Q: The target is a VOC domain-containing protein, with this sequence: MLDAPHPAELARFYAGMLGWQVVETEGEDEWAETRPAVGTNGIAFQREPDYRAPTWPDATVPQQSHLDFGVDDLEQAEAHAIALGARKTGLPDPASPAGVRDSFRVYRDPVGHPFCLVRRRAS

The starting minibinder is: SIPLLAIKYPFIVDGRRYMWDVFPDENDPNLNYAELWDLDTDELLETIPFPGDHFAKVSKRGELHLIPERN

This is the structural model for those sequences.
């Protein structure tokens, strides 16, 4: 579950990433969910009126969570995520060992939560 | 679209780094796991299975709560 200033907007972002449906509860956008069309697994979003974006990797406002998404093509997934409102972080540093491996990349969602696109290996 | 692998919830208690790693079972859509890791030692401390009709909520202090779906 993630904190958000506007749960329904954040639920729509992750629904667009996942190809899932958005479910809103009654009332003033206090709670939203995104779920697959079949099954019961989902992600919930809770309204936080005093929401502050994480400053990660700086610890002033620590991250609450981050999601790992498995992708076959990092460039295509990145372009899709950016079109939905994600932002690049430039992490891992391209000169670092993790950046040279390029097995994952770190992004921020529209409200600043970090998430990763993780390159899947074909089995 | 893009499959979700996990939701990770890092936290710090008394200067030690921990994480809840929350992920679905690969085969059973009604089963999830929450794994508690000590990030300073890379040691798995606890595994809690929970049903697919619950959400994992992790407080800033690292407390795991299993919240029923509201639908």
């Amino acid at each position: 579950m993630l904190d958000a200033p506007h749960p329904a907007e954040l639920a729509r972002f992750y629904a667009g990433m996942l190809g899932w449906q958005v479910v809103e509860t009654e009332g003033e956008d206090e709670w939203a969910e995104t779920r697959p069309a079949v099954g019961t697994n989902g992600i919930a979003f809770q309204r936080e009126p005093d929401y502050r974006a994480p400053t990660w990797p700086d610890a002033t406002v620590p991250q609450q969570s981050h999601l790992d998404f498995g992708v076959d093509d990092l460039e295509q997934a990145e372009a899709h995520a950016i079109a939905l409102g994600a932002r690049k972080t430039g992490l891992p540093d391209p000169a670092s060992p993790a950046g040279v491996r390029d097995s994952f990349r770190v992004y921020r969602d529209p409200v600043g939560h970090p998430f990763c696109l993780v390159r899947r290996r074909a089995s | 679209s893009i499959p979700l692998l996990a939701i990770k919830y890092p936290f710090i208690v008394d200067g030690r780094r921990y994480m809840w790693d929350v992920f679905p079972d690969e085969n059973d859509p009604n089963l999830n796991y929450a794994e508690l890791w000590d990030l300073d030692t890379d040691e798995l401390l606890e595994t809690i299975p929970f049903p697919g009709d619950h959400f994992a909520k992790v407080s800033k202090r690292g407390e795991l709560h299993l919240i029923p779906e509201r639908n």

All structures and binding effects here are computed, with no binder made or measured.

What does the binder mutation p.Ile2Thr do?

A: Predicted affinity is essentially unchanged. This loop residue becomes smaller and more polar, but neither version can be placed reliably on the target, so there are no contacts to compare. The starting design remains the baseline.

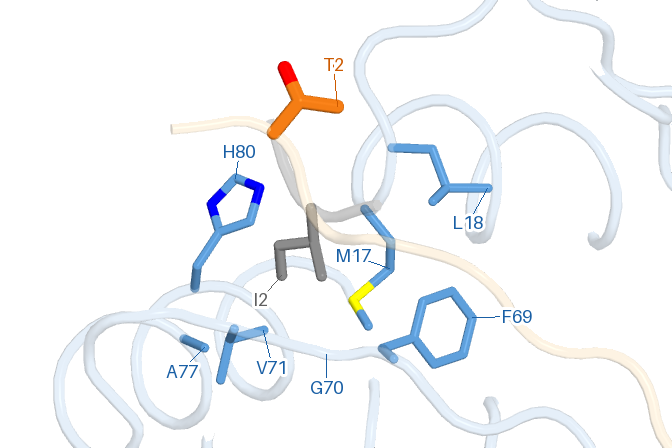
The p.Ile2Thr site, with the old side chain gray, the new one orange and target residues, including Met17 and Phe69, blue. In every panel, a dashed line is a polar contact in that particular model; the text follows the consensus of the predictions, so the two can differ.

Q: How about p.Ile2Lys?

A: It scores level with the baseline and is set aside. With a positive charge here, the binder's placement is still uncertain.

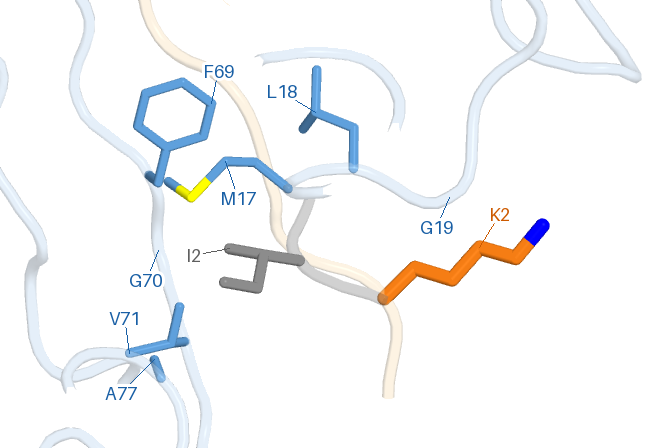
The p.Ile2Lys site with target Met17, Phe69 and Val71.

Q: And p.Ile2Leu?

A: Predicted binding hardly moves. Reshaping the hydrophobic side chain yields no dependable binding arrangement either, so Ile2 stays.

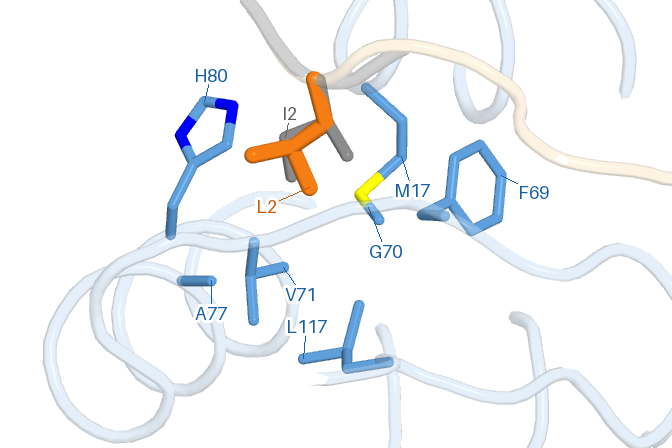
The p.Ile2Leu site with target Phe69, Ala77 and His80.

Q: What happens with p.Glu69Gln, in a loop near the binder's other end?

A: It is predicted to improve binding and becomes the baseline. Where Glu69 has no trustworthy placement, Gln69 rests against target Arg35 and hydrogen-bonds to the backbone of target Thr40. A neutral amide can donate hydrogen bonds, unlike a carboxylate, which may suit this spot.

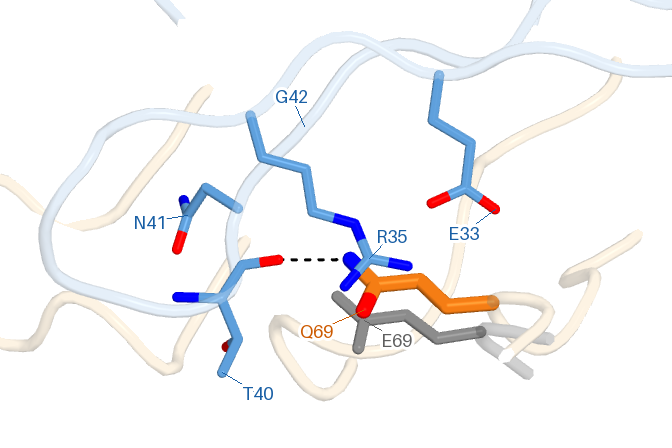
The p.Glu69Gln site with target Glu33, Arg35 and Thr40.

Q: What about p.Asn71Gln, at the binder's C-terminus?

A: The modelled interface is no better or worse, so the baseline stands. Asn71 only grazes target Arg35, and the longer glutamine finds no lasting partner.

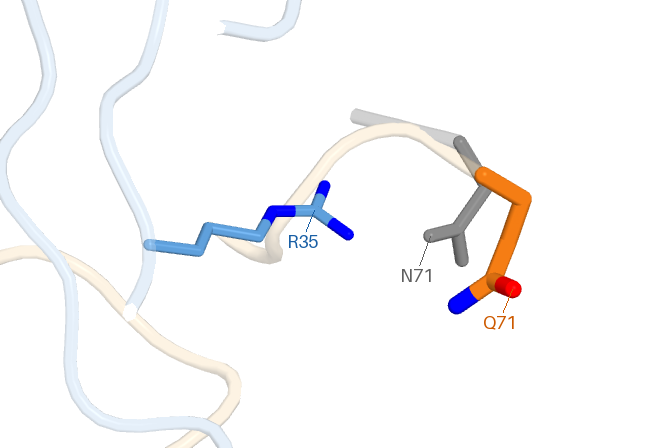
The p.Asn71Gln site with target Arg35.

Q: How does the candidate with p.Asn30His fare?

A: It scores alongside the baseline and is not kept. Both loop residues hydrogen-bond to target Thr40. Histidine also leans on target Gly39, with no evident benefit.

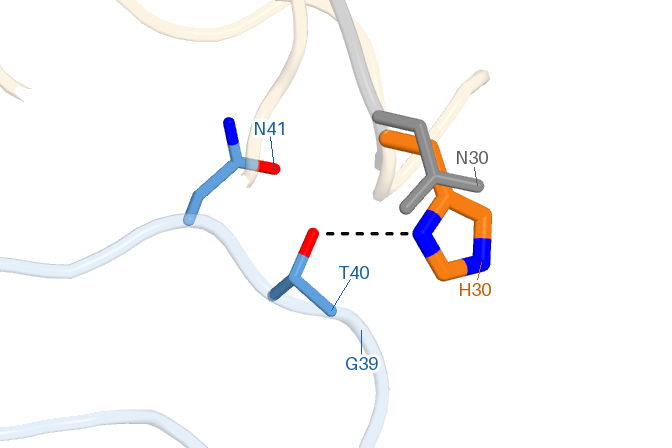
The p.Asn30His site with target Gly39, Thr40 and Asn41.

Q: What does p.Pro3Glu do in the binder's first strand?

A: Predicted affinity increases greatly, making this candidate the baseline. Glu3 keeps proline's backbone hydrogen bond with target Gly70 and adds a salt bridge to target Arg120.

Its neighbours also rearrange. Binder Ser1 gains a backbone hydrogen bond to target Arg120. Binder Ile2 loses its backbone bond with target Met17 and packs against target Ala77. Binder Leu4 exchanges target Leu67 for Trp20, while binder Leu5 leaves target Val118.

Proline restricts the backbone and lacks an amide hydrogen, so replacing it may let the strand settle better. The gain need not come from the new charge.

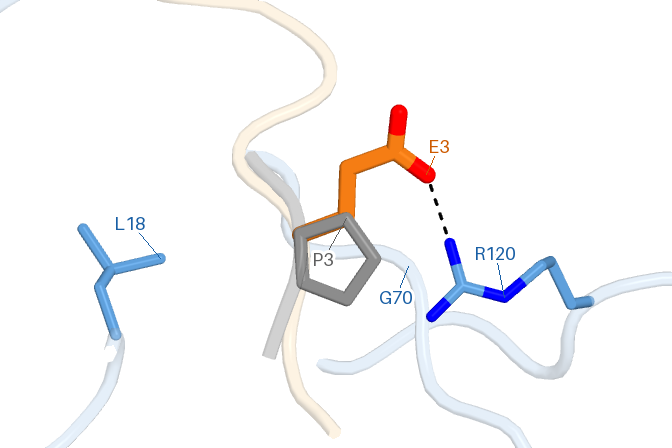
The p.Pro3Glu site with target Leu18, Gly70 and Arg120.

Q: And p.Tyr9Phe, further along that strand?

A: Little change in affinity is expected, and Tyr9 stays. Removing the hydroxyl costs a hydrogen bond to the backbone of target Met1, but the ring still lies against target Ser65, and binder Asp53 gains packing with target Thr40. The hydroxyl appears dispensable.

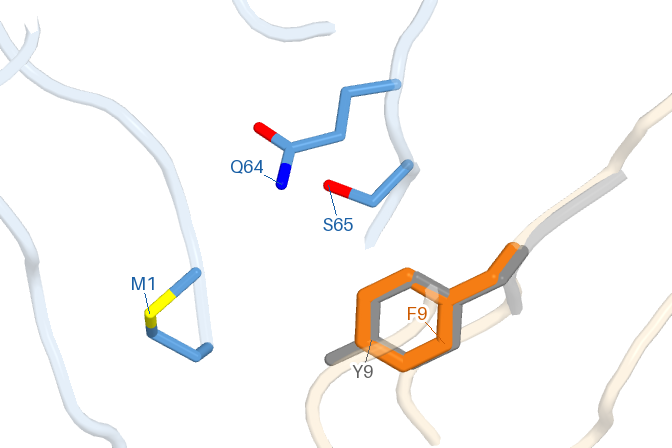
The p.Tyr9Phe site with target Met1, Gln64 and Ser65.

Q: What comes of p.Leu4Glu, in the same strand?

A: The modelled interface deteriorates sharply, so the mutation is dropped. Leu4 nestles among target Trp20, Ile43 and Phe69. Glu4 instead makes a backbone hydrogen bond with target Gly70 and a salt bridge with target Arg120, the partners of binder Glu3 in the baseline. Binder Ser1 loses its bond to target Arg120, and binder Ile67 leaves target Trp31. This suggests that the strand slips along the target to avoid burying a charge in a hydrophobic pocket.

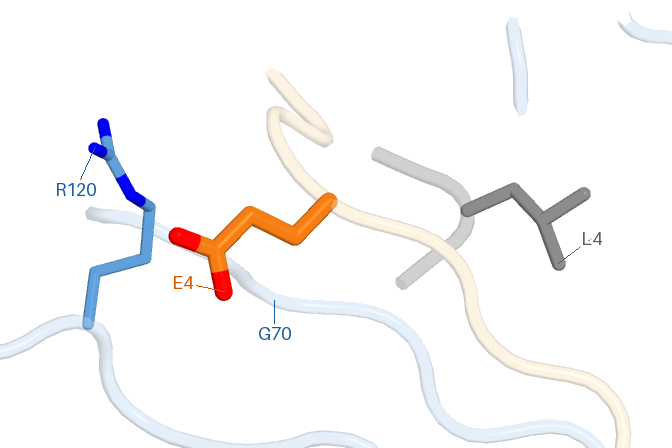
The p.Leu4Glu site with target Gly70 and Arg120, the old binder overlaid on the new pose.

Q: How about p.Asp40Glu, in a binder loop?

A: Predicted affinity holds steady, as does the baseline. Neither acidic side chain makes persistent contact with the target.

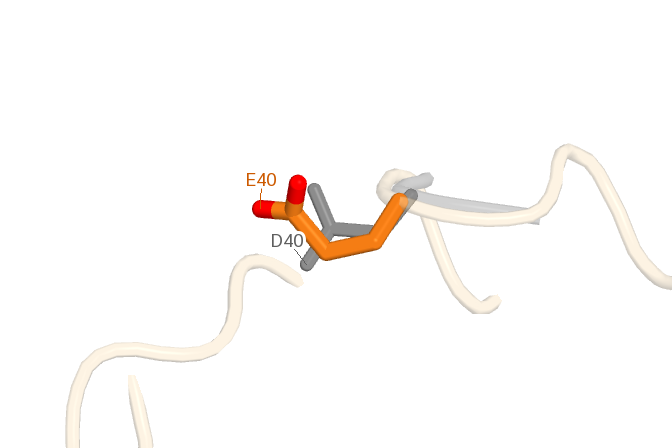
The p.Asp40Glu site, with no target residue close enough to draw.

Q: What does p.Lys57Arg do in the binder's fifth strand?

A: This candidate scores about even with the baseline and is set aside. Lys57 lies against target Met1 and hydrogen-bonds to target Gln46. Arginine preserves the charge and packing but lacks that bond.

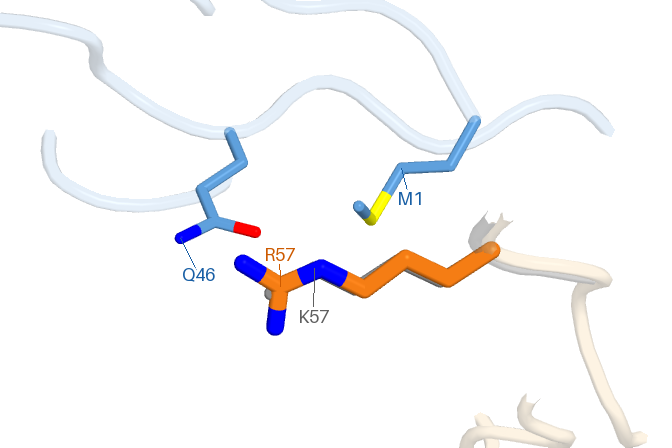
The p.Lys57Arg site with target Met1 and Gln46.

Q: And p.Asn71Ser?

A: It is predicted to leave binding much as it is, so Asn71 remains. The shorter serine gives up a glancing contact with target Arg35. Binder Ser1 also loses its bond to target Arg120, without apparent cost.

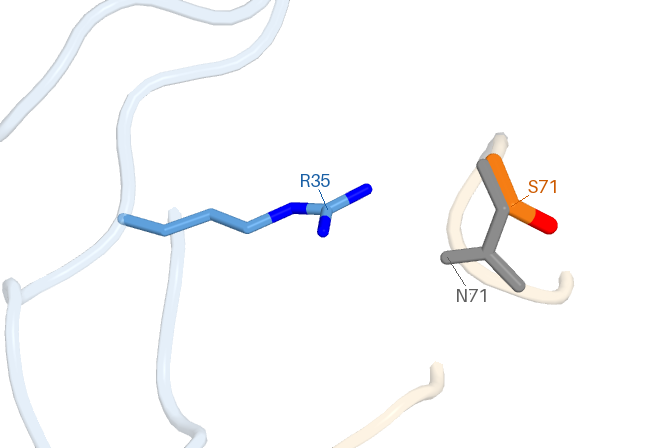
The p.Asn71Ser site with target Arg35.

Q: What happens with p.Lys57Gly?

A: Predicted affinity is about the same, and the baseline is retained. Removing the side chain eliminates the hydrogen bond to target Gln46 and leaves only a faint touch on target Met1. Lysine's contacts therefore seem to contribute little.

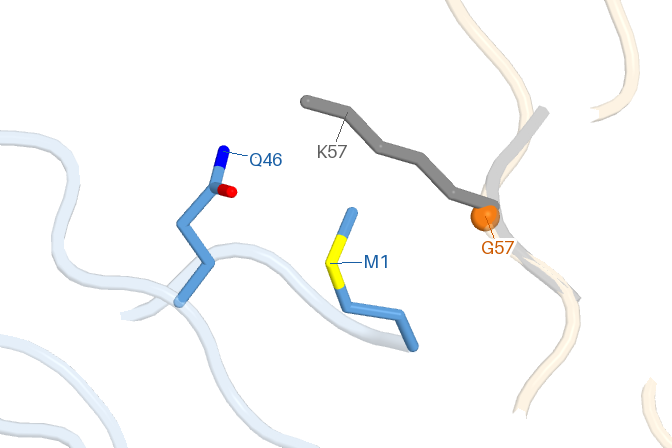
The p.Lys57Gly site with target Met1 and Gln46.

Q: How does p.Phe55Trp fare, also in the fifth strand?

A: It is expected to reduce affinity, so Phe55 stays. Phenylalanine sits against target Trp31, Glu33, Gly42, Ile43 and Ala44. Tryptophan keeps these partners and reaches target Arg35, but binder Gln69 loses its packing on that arginine. Binder Ile67 also parts from target Trp31, and binder Ser1 loses its bond to target Arg120. The larger ring may crowd the site and displace its neighbours.

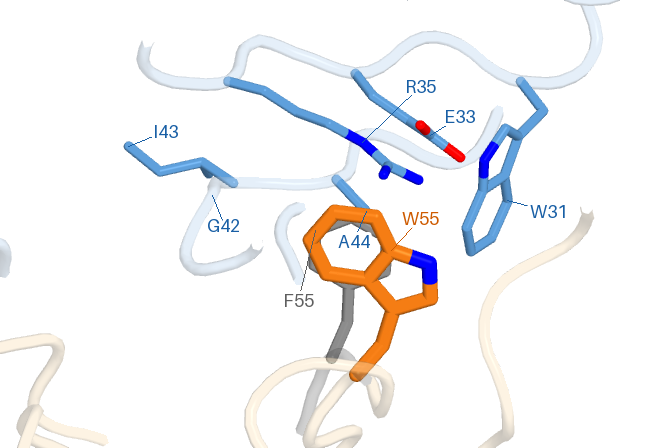
The p.Phe55Trp site with target Trp31, Glu33, Arg35 and Ile43.

Q: What about p.Glu3Ala?

A: The candidate scores roughly level with the baseline, which keeps Glu3. Alanine retains the backbone hydrogen bond with target Gly70, while target Arg120 loses both the salt bridge and its bond from binder Ser1. The large predicted gain from p.Pro3Glu thus probably owes more to removing proline than to engaging that arginine.

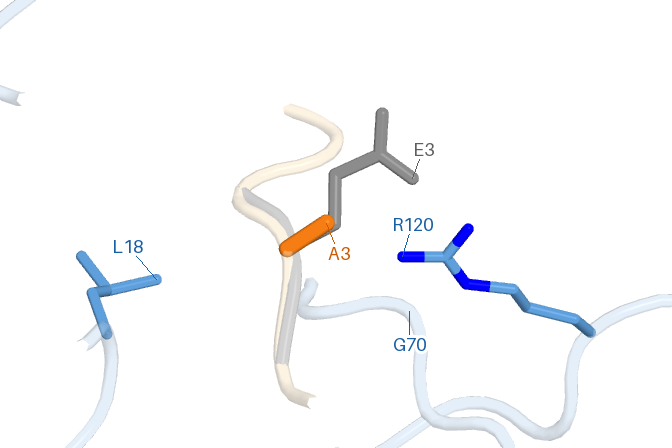
The p.Glu3Ala site with target Leu18, Gly70 and Arg120.

Q: And p.Asn32Asp, in the binder's third strand?

A: No real shift in binding is predicted, and the mutation is not carried forward. The similarly shaped aspartate preserves the hydrogen bond to target Asn41, while binder Asp53 picks up packing against target Thr40.

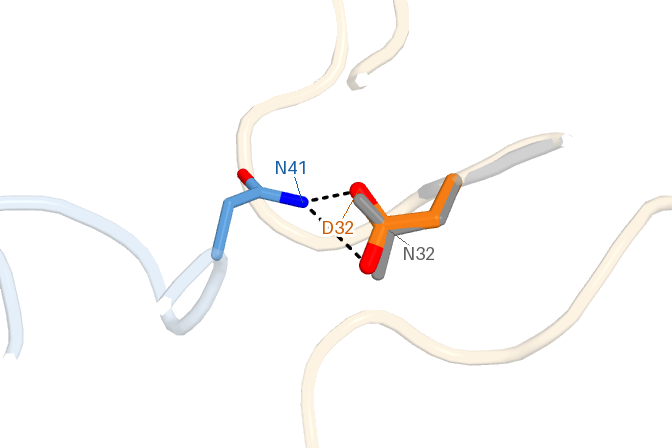
The p.Asn32Asp site with target Asn41.

Q: What does p.Leu4Thr do?

A: It is predicted to impair binding severely and is discarded. Of leucine's target partners, threonine keeps Phe69 but loses Trp20 and Ile43. Binder Ile7 also leaves target Ile43, and binder Asn30 loses its hydrogen bond to target Thr40. New packing by binder Ile2, Glu3 and Leu5, on target Leu18, Arg120 and Val118 respectively, does not compensate. Threonine is probably too short and polar for the pocket, which, as glutamate also suggests, seems to need a hydrophobic occupant.

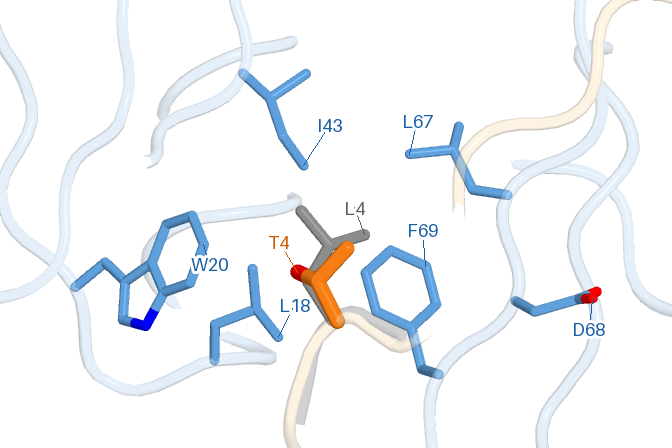
The p.Leu4Thr site with target Trp20, Ile43 and Phe69.

Q: Which design comes out best overall?

A: The one carrying p.Pro3Glu and p.Glu69Gln, which scores far above the start and has a confidently predicted interface.

Its sequence is: SIELLAIKYPFIVDGRRYMWDVFPDENDPNLNYAELWDLDTDELLETIPFPGDHFAKVSKRGELHLIPQRN

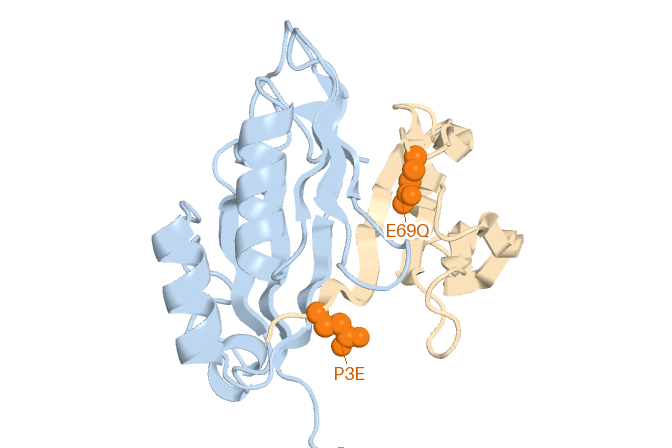
The final complex, with the target pale blue, the binder pale orange and the side chains from p.Pro3Glu and p.Glu69Gln as orange spheres.

Q: What does this target want from a binder?

A: The predictions favor a first strand that pairs with the target backbone: binder Glu3 with target Gly70, binder Leu5 and Ala6 with target Asp68, and binder Lys8 with target His66. At binder position 3, glutamate and alanine serve about equally, while proline is disfavored.

They also favor well-fitted hydrophobic anchors, with binder Leu4 against target Trp20, Ile43 and Phe69, and binder Phe55 against target Trp31 and its neighbours. At binder position 69, neutral glutamine is preferred to glutamate beside target Arg35 and Thr40.

The substitutions at binder positions 9, 30, 32, 40, 57 and 71 make little predicted difference, even where a hydrogen bond disappears. Binder Ile2 ends up in a hydrophobic patch, but its alternatives lack reliable structures, so its preference remains open. What the predictions argue against is a charged or small polar residue at binder position 4, and the extra bulk of tryptophan at position 55.